# Nanobody mutations at the surface of a DUF6894 domain

A tryptophan on a helix marked this binding site, flanked by acidic side chains, an arginine and a tyrosine. The target was a DUF6894 domain-containing protein from Sphingomonadales, possibly just one domain of it, and the binder was a nanobody (VHH).

Target sequence: MTRYYFHLYNDEITHDEEGMELADLDAAREWGRREVQYQAAESVKAHGHLILSHRLVICDAGGEVATITFGDVVRVG

Starting nanobody: QVQLQESGGGLVQAGGSLRLSCAASRSDFNIIGMNWYRQPPGMQRELVATILGLFTTDYADSVKGRFTISRDRARNTVYLQMNSLKPEDTGVYYCNADIEEIETGEEYDYWGQGTQVTVSS

Folding the sequences together gives this model.
Amino acid sequence: MTRYYFHLYNDEITHDEEGMELADLDAAREWGRREVQYQAAESVKAHGHLILSHRLVICDAGGEVATITFGDVVRVG
Amino acid sequence: QVQLQESGGGLVQAGGSLRLSCAASRSDFNIIGMNWYRQPPGMQRELVATILGLFTTDYADSVKGRFTISRDRARNTVYLQMNSLKPEDTGVYYCNADIEEIETGEEYDYWGQGTQVTVSS
């Protein structure tokens, strides 16, 4: 069990001050990927754009442990 | 097992405010998503507000600007702040949560028992 923090870098910066207890980094990546799916959809709905370099940064107590870009999750055909 | 407990309902005059709470009974689960539904007298249950994932919220058009959904992760509790209440907001409010067991990642869908909100004119 480790506490992970999810920081969203899209049209704004949203810092996750609370964090969440997850089993491991793989669980944190799964949560992050799902969140990026939601945020990519919201970006299209709210702003009419999809910026593939927008990202979610996952941290633990030691600092950054993963980054998920919108481009990592969304395929553009 | 997880139980969802709604609270905060009651009788209020039009223009008033109420805050509903939906608390999960255990802390070894994370809330993936939470919905507030309401069932007006003699009508079908309708979606009112949703929290999805970490940052996404959405609202029915009839409550936008008046209702705010929020969460406290440490308490595994989701709130619905209802301002500028109208008689048409009367109904039974249900919370519905999609939750994930922390150790296994298994997902479950639970409903609360409902809490009555009555808005008098």

All structures and binding changes here were computational predictions, not experimental observations. Numbering runs sequentially along each chain, without an antibody scheme.

The tryptophan was the target's W31, and its helix also carried R34, E35, Y38 and Q39. The nanobody's CDR1 and CDR3 gathered around W31, CDR2 lay against the helix and the nearby strand residues F6 and L8, and framework R73 formed salt bridges with the target's D16 and E18. Each variant was built on the best design so far, the incumbent, and compared with it.

## L52Y and F55V

These CDR2 mutations together were expected to reduce affinity sharply. Originally, L52 rested on the target's Y38, and F55 against its L8, T14 and E35. The variant could not be placed reliably, so its contacts were unknown and neither mutation could be singled out.

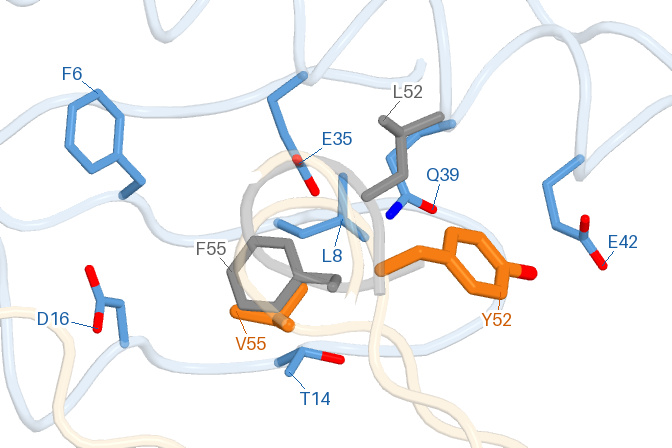
F55V and L52Y near target F6, L8, T14 and E35, with old side chains gray, new ones orange and target residues blue. Dashes in these pictures mark polar contacts in a single prediction; the text goes by what most predictions agree on, which may be fewer bonds.

## L54V

L54V, also in CDR2, weakened the modelled interaction. Leucine had touched the target's F6, W31 and E35. Valine kept F6 and E35, including a backbone hydrogen bond to the latter, but lost W31, probably because it was too short.

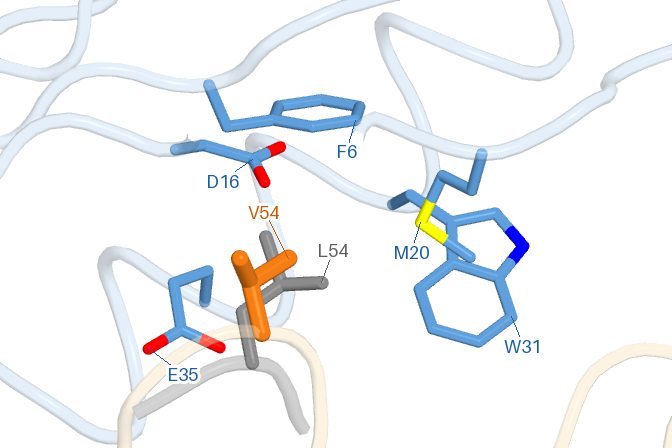
L54V with target F6, M20, W31 and E35.

## G33I

With G33I in CDR1, predicted affinity stayed about the same. Glycine had no steady contact, and isoleucine only grazed the target's Y38. There seemed to be room for a side chain but little to gain, and the starting design remained the incumbent.

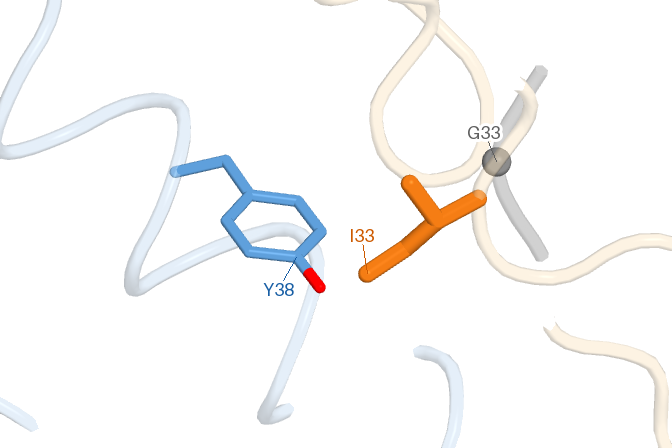
G33I beside target Y38.

## G53R

G53R in CDR2 made the modelled interaction much weaker. Glycine had just brushed the target's E35 and Y38, and the arginine variant had no dependable pose. An acidic neighbor might seem to suit arginine, but the loop may have had no space for it.

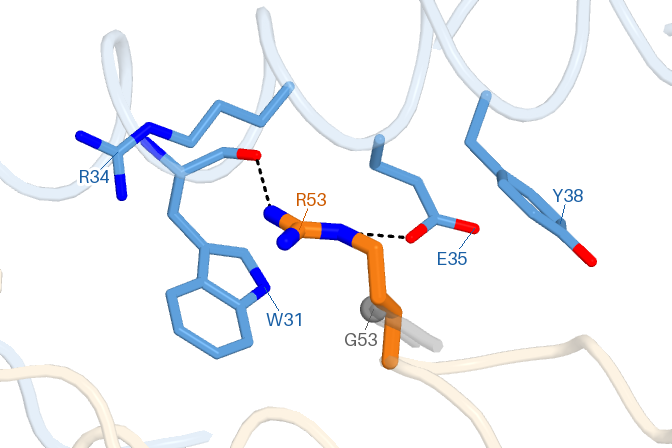
G53R with target W31, R34, E35 and Y38.

## F55Y and G105R

This pair, in CDR2 and CDR3, was expected to enhance affinity and became the incumbent. Y55 kept phenylalanine's contacts with the target's L8, T14 and E35 and added a hydrogen bond to the backbone of F6, plausibly through its hydroxyl. R105 packed against the target's A27, where glycine had made no steady contact.

Either mutation could have driven the gain. It came despite binder L54 losing target W31 and binder E100 losing its salt bridge to R34.

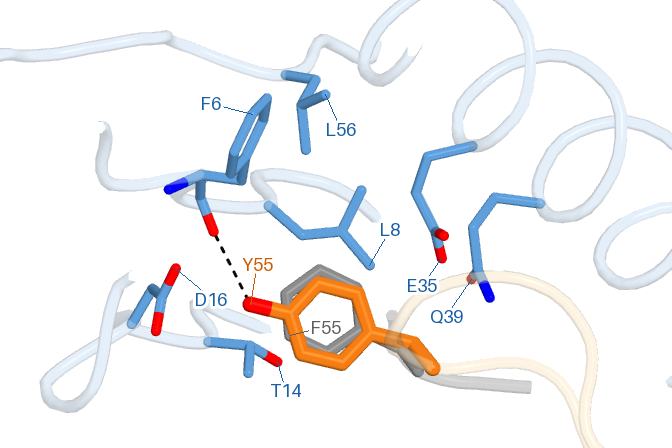
F55Y with target F6, L8, T14 and E35.

## Y55F and I102K

Reverting Y55 to phenylalanine while introducing I102K in CDR3 weakened the modelled interaction. F55 still packed extensively but lost the hydrogen bond to the target's F6 backbone. Isoleucine had touched the target's M1, E21 and L22, whereas lysine kept only M1. Both losses were plausible causes, so this did not isolate the hydroxyl's value.

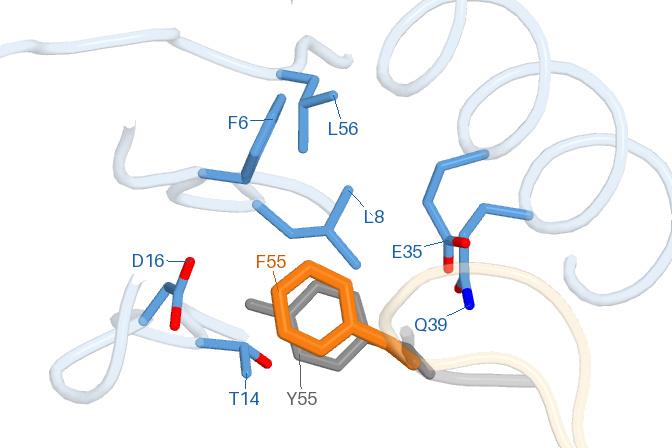
Y55F with target F6, L8, T14, D16 and E35.

## L54V on the F55Y/G105R background

Here too, L54V was expected to reduce affinity. In this incumbent, leucine lay against the target's F6 and M20, and valine traded M20 for E35. As in the earlier valine variant, binder R73 lost its hydrogen bond to the target's G19 backbone, suggesting that the shorter side chain altered how the nanobody sat.

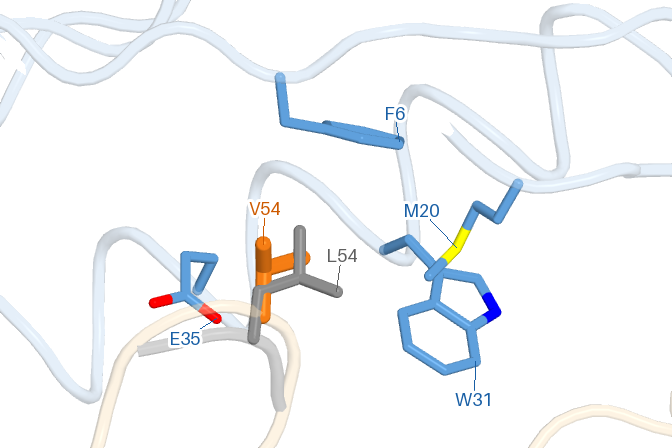
L54V with target F6, M20, W31 and E35.

## L52D

The modelled interaction became far weaker with L52D. Leucine had covered the target's Y38, and no trustworthy pose emerged with aspartate. A short, charged side chain would be a poor partner for that ring and might also be repelled by the target's E35.

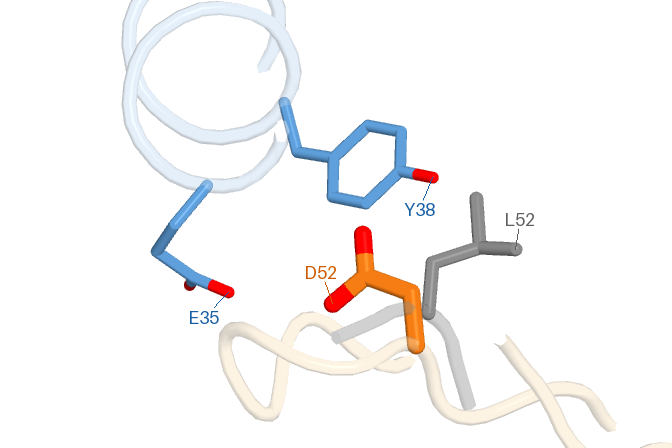
L52D laid onto the earlier design's pose, with target E35 and Y38.

## G53I

G53I was expected to reduce affinity severely. Glycine had lightly touched the target's W31, E35 and Y38, and isoleucine left the complex without a reliable arrangement. Since charged and hydrophobic replacements fared alike, the position probably needed glycine's small size or backbone freedom.

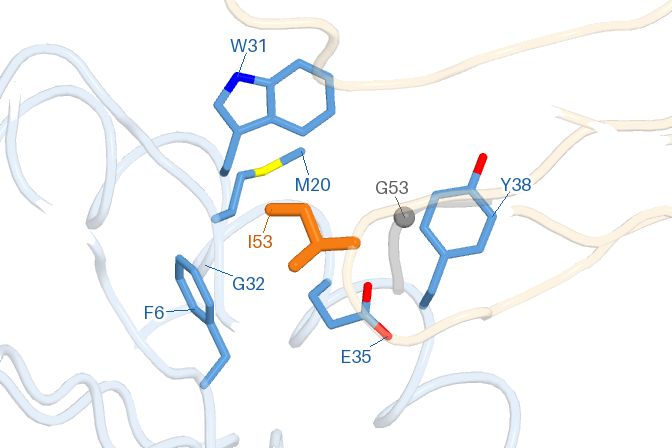
G53I with target F6, W31, G32, E35 and Y38.

## L54N

L54N gave a weaker modelled interaction. Asparagine preserved the backbone hydrogen bond to the target's E35 but left F6 and M20 for W31. Elsewhere, binder E100 regained the R34 salt bridge, while it and R73 each lost a hydrogen bond. A polar amide seemed a poor substitute for leucine among these greasy side chains.

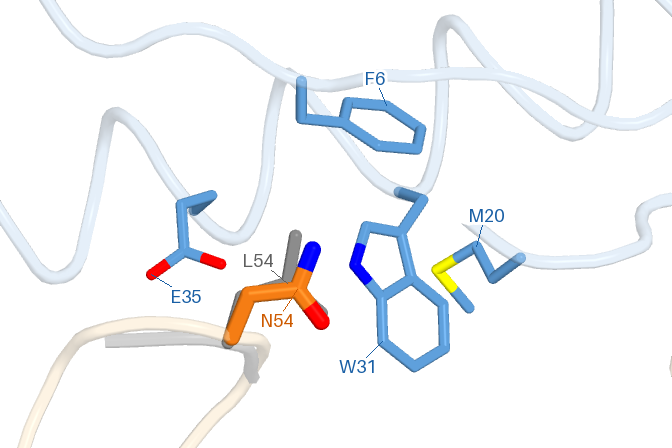
L54N with target F6, M20, W31 and E35.

## N30V and L52W

Combining N30V in CDR1 with L52W was expected to reduce affinity. Valine retained asparagine's packing on the target's M20 and W31 but could not replace its hydrogen bond to the E21 backbone. Tryptophan, like leucine, contacted the target's Y38, with no new partner for its extra bulk. Their separate effects could not be resolved.

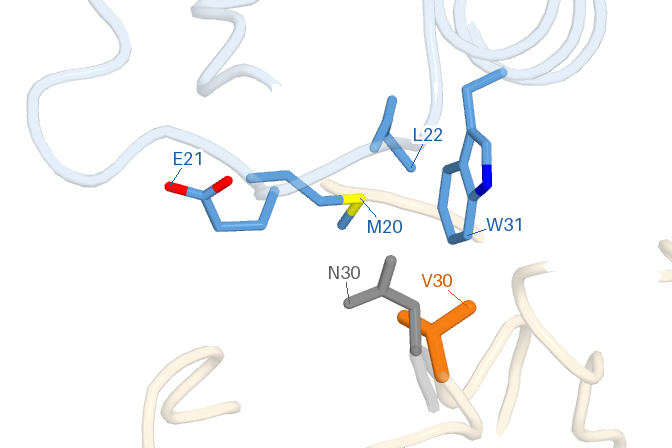
N30V with target M20, E21, L22 and W31.

## E100Q

E100Q in CDR3 left the modelled interaction essentially unchanged and was not carried forward. Glutamate had packed on and hydrogen-bonded to the target's W31. Glutamine lost the packing, kept the bond and formed another to the target's E30. The negative charge appeared dispensable in this background.

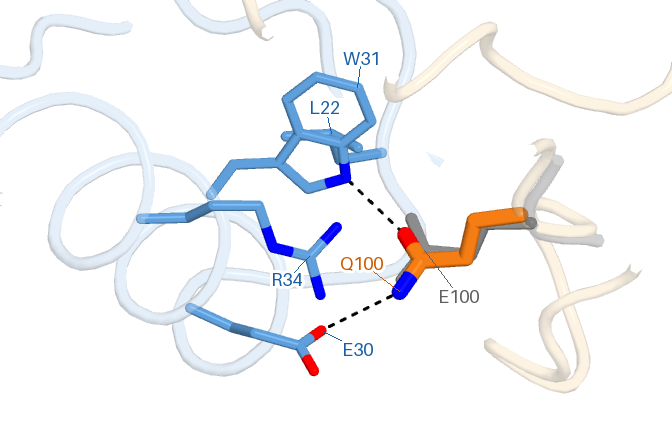
E100Q with target L22, E30, W31 and R34.

## N30L

The modelled interaction got stronger with N30L, which joined the incumbent. Leucine packed on the target's W31, giving up asparagine's M20 contact and its hydrogen bond to the E21 backbone. Binder E100 recovered its salt bridge to R34 and R105 bonded to the target's D26 backbone, while I102 lost target L22.

Leucine may have suited the indole ring better, or the gain may have come from the neighboring adjustments. Either way, the E21 bond was evidently not essential.

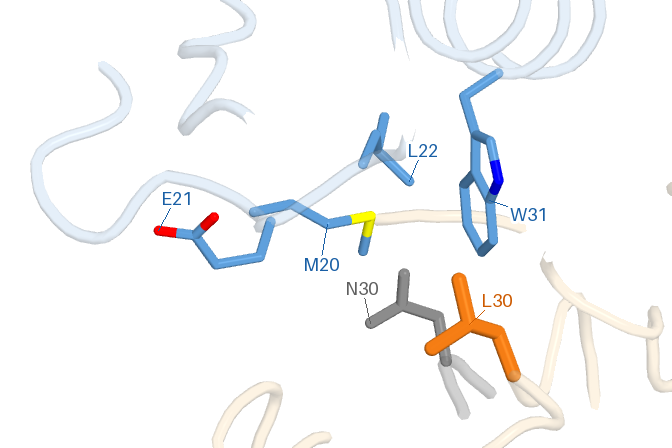
N30L with target M20, E21, L22 and W31.

## L52R

A large drop in affinity was expected from L52R. Arginine still lay against the target's Y38, although binder E100 lost its packing on W31. Those contacts hardly explained the size of the drop. Placing a charge in a partly buried spot may have been costly.

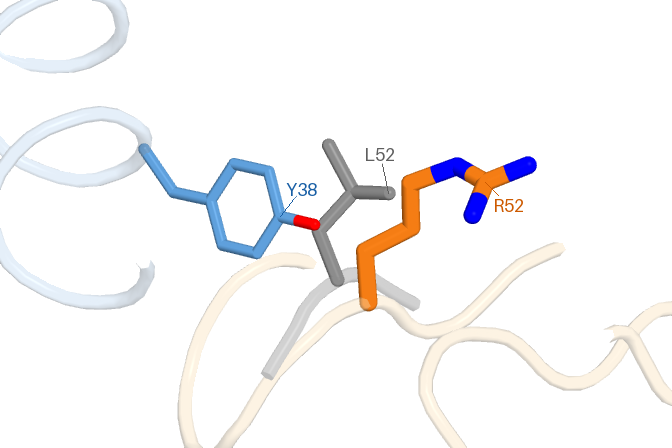
L52R beside target Y38.

## L52I

Even the conservative L52I weakened the modelled interaction. Isoleucine kept the contact with the target's Y38, and binder E100 again stopped packing on W31. Because isoleucine branches closer to the backbone than leucine, the result suggested that shape mattered as well as hydrophobicity.

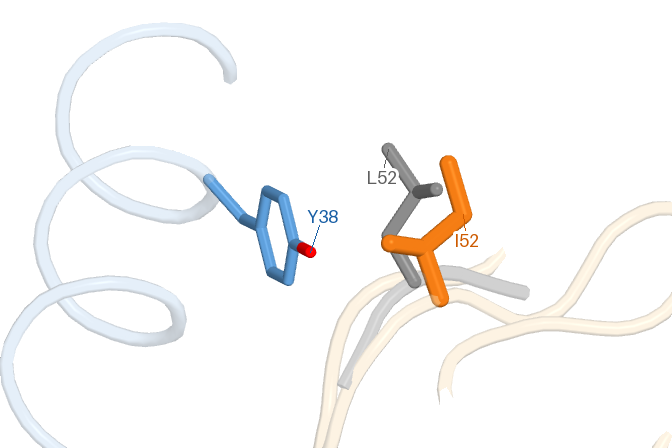
L52I beside target Y38.

## L52Y and L54I

Together, L52Y and L54I were expected to reduce affinity greatly. Tyrosine reached the target's R34 as well as Y38, while isoleucine, like valine before it, kept F6 and exchanged M20 for E35. Binder E100 lost its packing on W31, and R105 its bond to D26. The outcome fitted a preference for leucine at both positions without showing which mattered more.

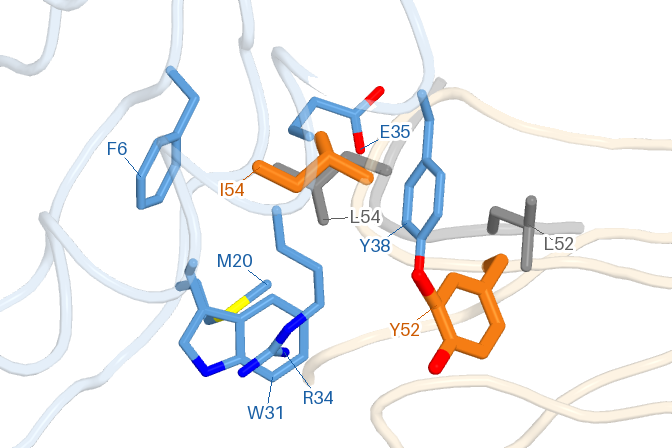
L54I and L52Y with target F6, M20, W31, R34, E35 and Y38.

## Y55V

On its own, Y55V made the modelled interaction much weaker. Tyrosine had linked the target's F6, L8, T14 and E35, and the valine variant had no convincing pose. Valine was probably too small to fill the space left by the ring.

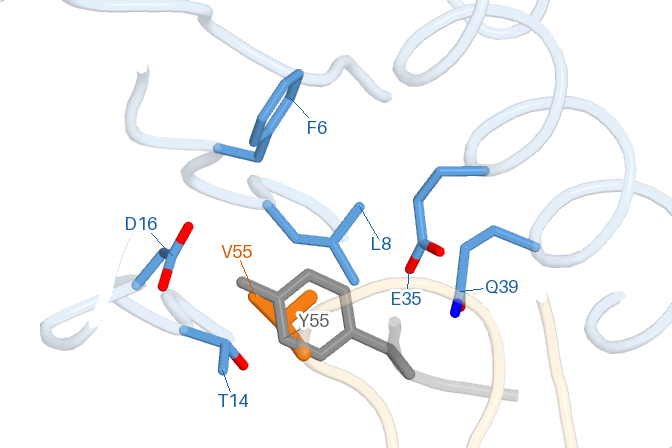
Y55V with target F6, L8, T14 and E35.

## M34V

M34V in CDR1 was expected to enhance affinity and was carried forward. Neither methionine nor valine made steady contact with the target. Binder R105, however, exchanged its hydrogen bond to the target's D26 backbone for a salt bridge with D24. Position 34 usually points into a nanobody's core, so altered loop support was a possible cause, though direct contacts offered no explanation.

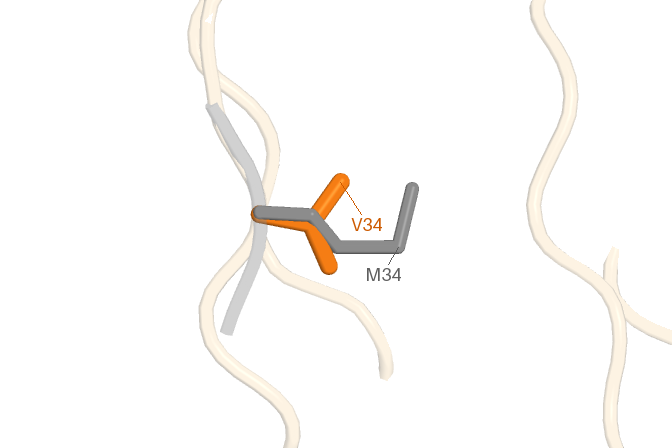
M34V, with no target residue close enough to be drawn.

## Y55L

Y55L was expected to reduce affinity steeply. Leucine kept the target's L8 and E35 but lost T14 and the hydrogen bond to the F6 backbone. Added packing by binder L54 on the target's M20 and W31 did not compensate. As with valine, an aliphatic side chain seemed unable to stand in for the ring.

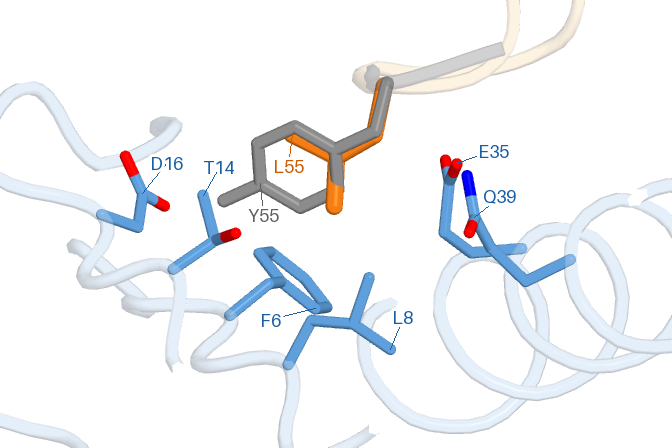
Y55L with target F6, L8, T14 and E35.

## The resulting design and the target's preferences

The best design carried N30L, M34V, F55Y and G105R. Its modelled interaction was much stronger than that of the starting nanobody, and its interface was predicted with confidence.

Final nanobody: QVQLQESGGGLVQAGGSLRLSCAASRSDFLIIGVNWYRQPPGMQRELVATILGLYTTDYADSVKGRFTISRDRARNTVYLQMNSLKPEDTGVYYCNADIEEIETREEYDYWGQGTQVTVSS

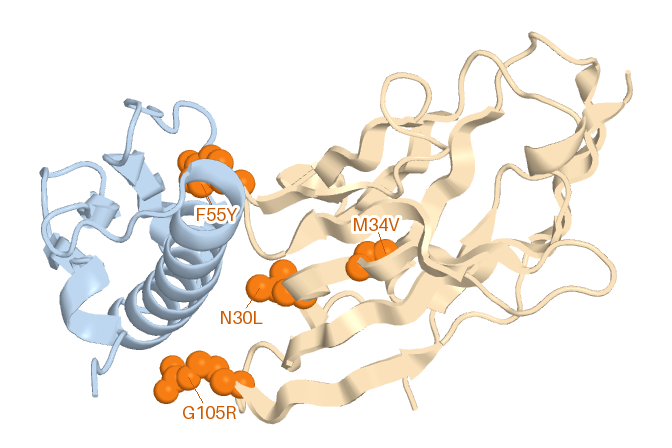
The whole final complex, with the target pale blue, the nanobody pale orange and side chains that differ from the start shown as orange spheres.

Around the target's W31, the predictions favored leucine at binder position 30, alongside I32 and a hydrogen-bonding glutamate or glutamine at 100. Behind the interface, they preferred valine to methionine at 34. At the acidic rim, R105 paired with the target's D24, although its contribution was never isolated. The binder's salt bridges from R73 to D16 and E18, D58 to K45, and E100 and E107 to R34 were present in the final model but were not shown to be necessary.

Above all, the predictions favored a closely fitted CDR2: leucine at 52 against the target's Y38, glycine at 53, leucine at 54 against F6, and an aromatic ring at 55 against L8 and T14. The backbones of 54 and 55 hydrogen-bonded to the target's E35, and tyrosine at 55 added a bond to the F6 backbone. The changes to avoid, by these predictions, were charge or altered shape at 52, bulk at 53, shorter or polar side chains at 54, and loss of the ring at 55.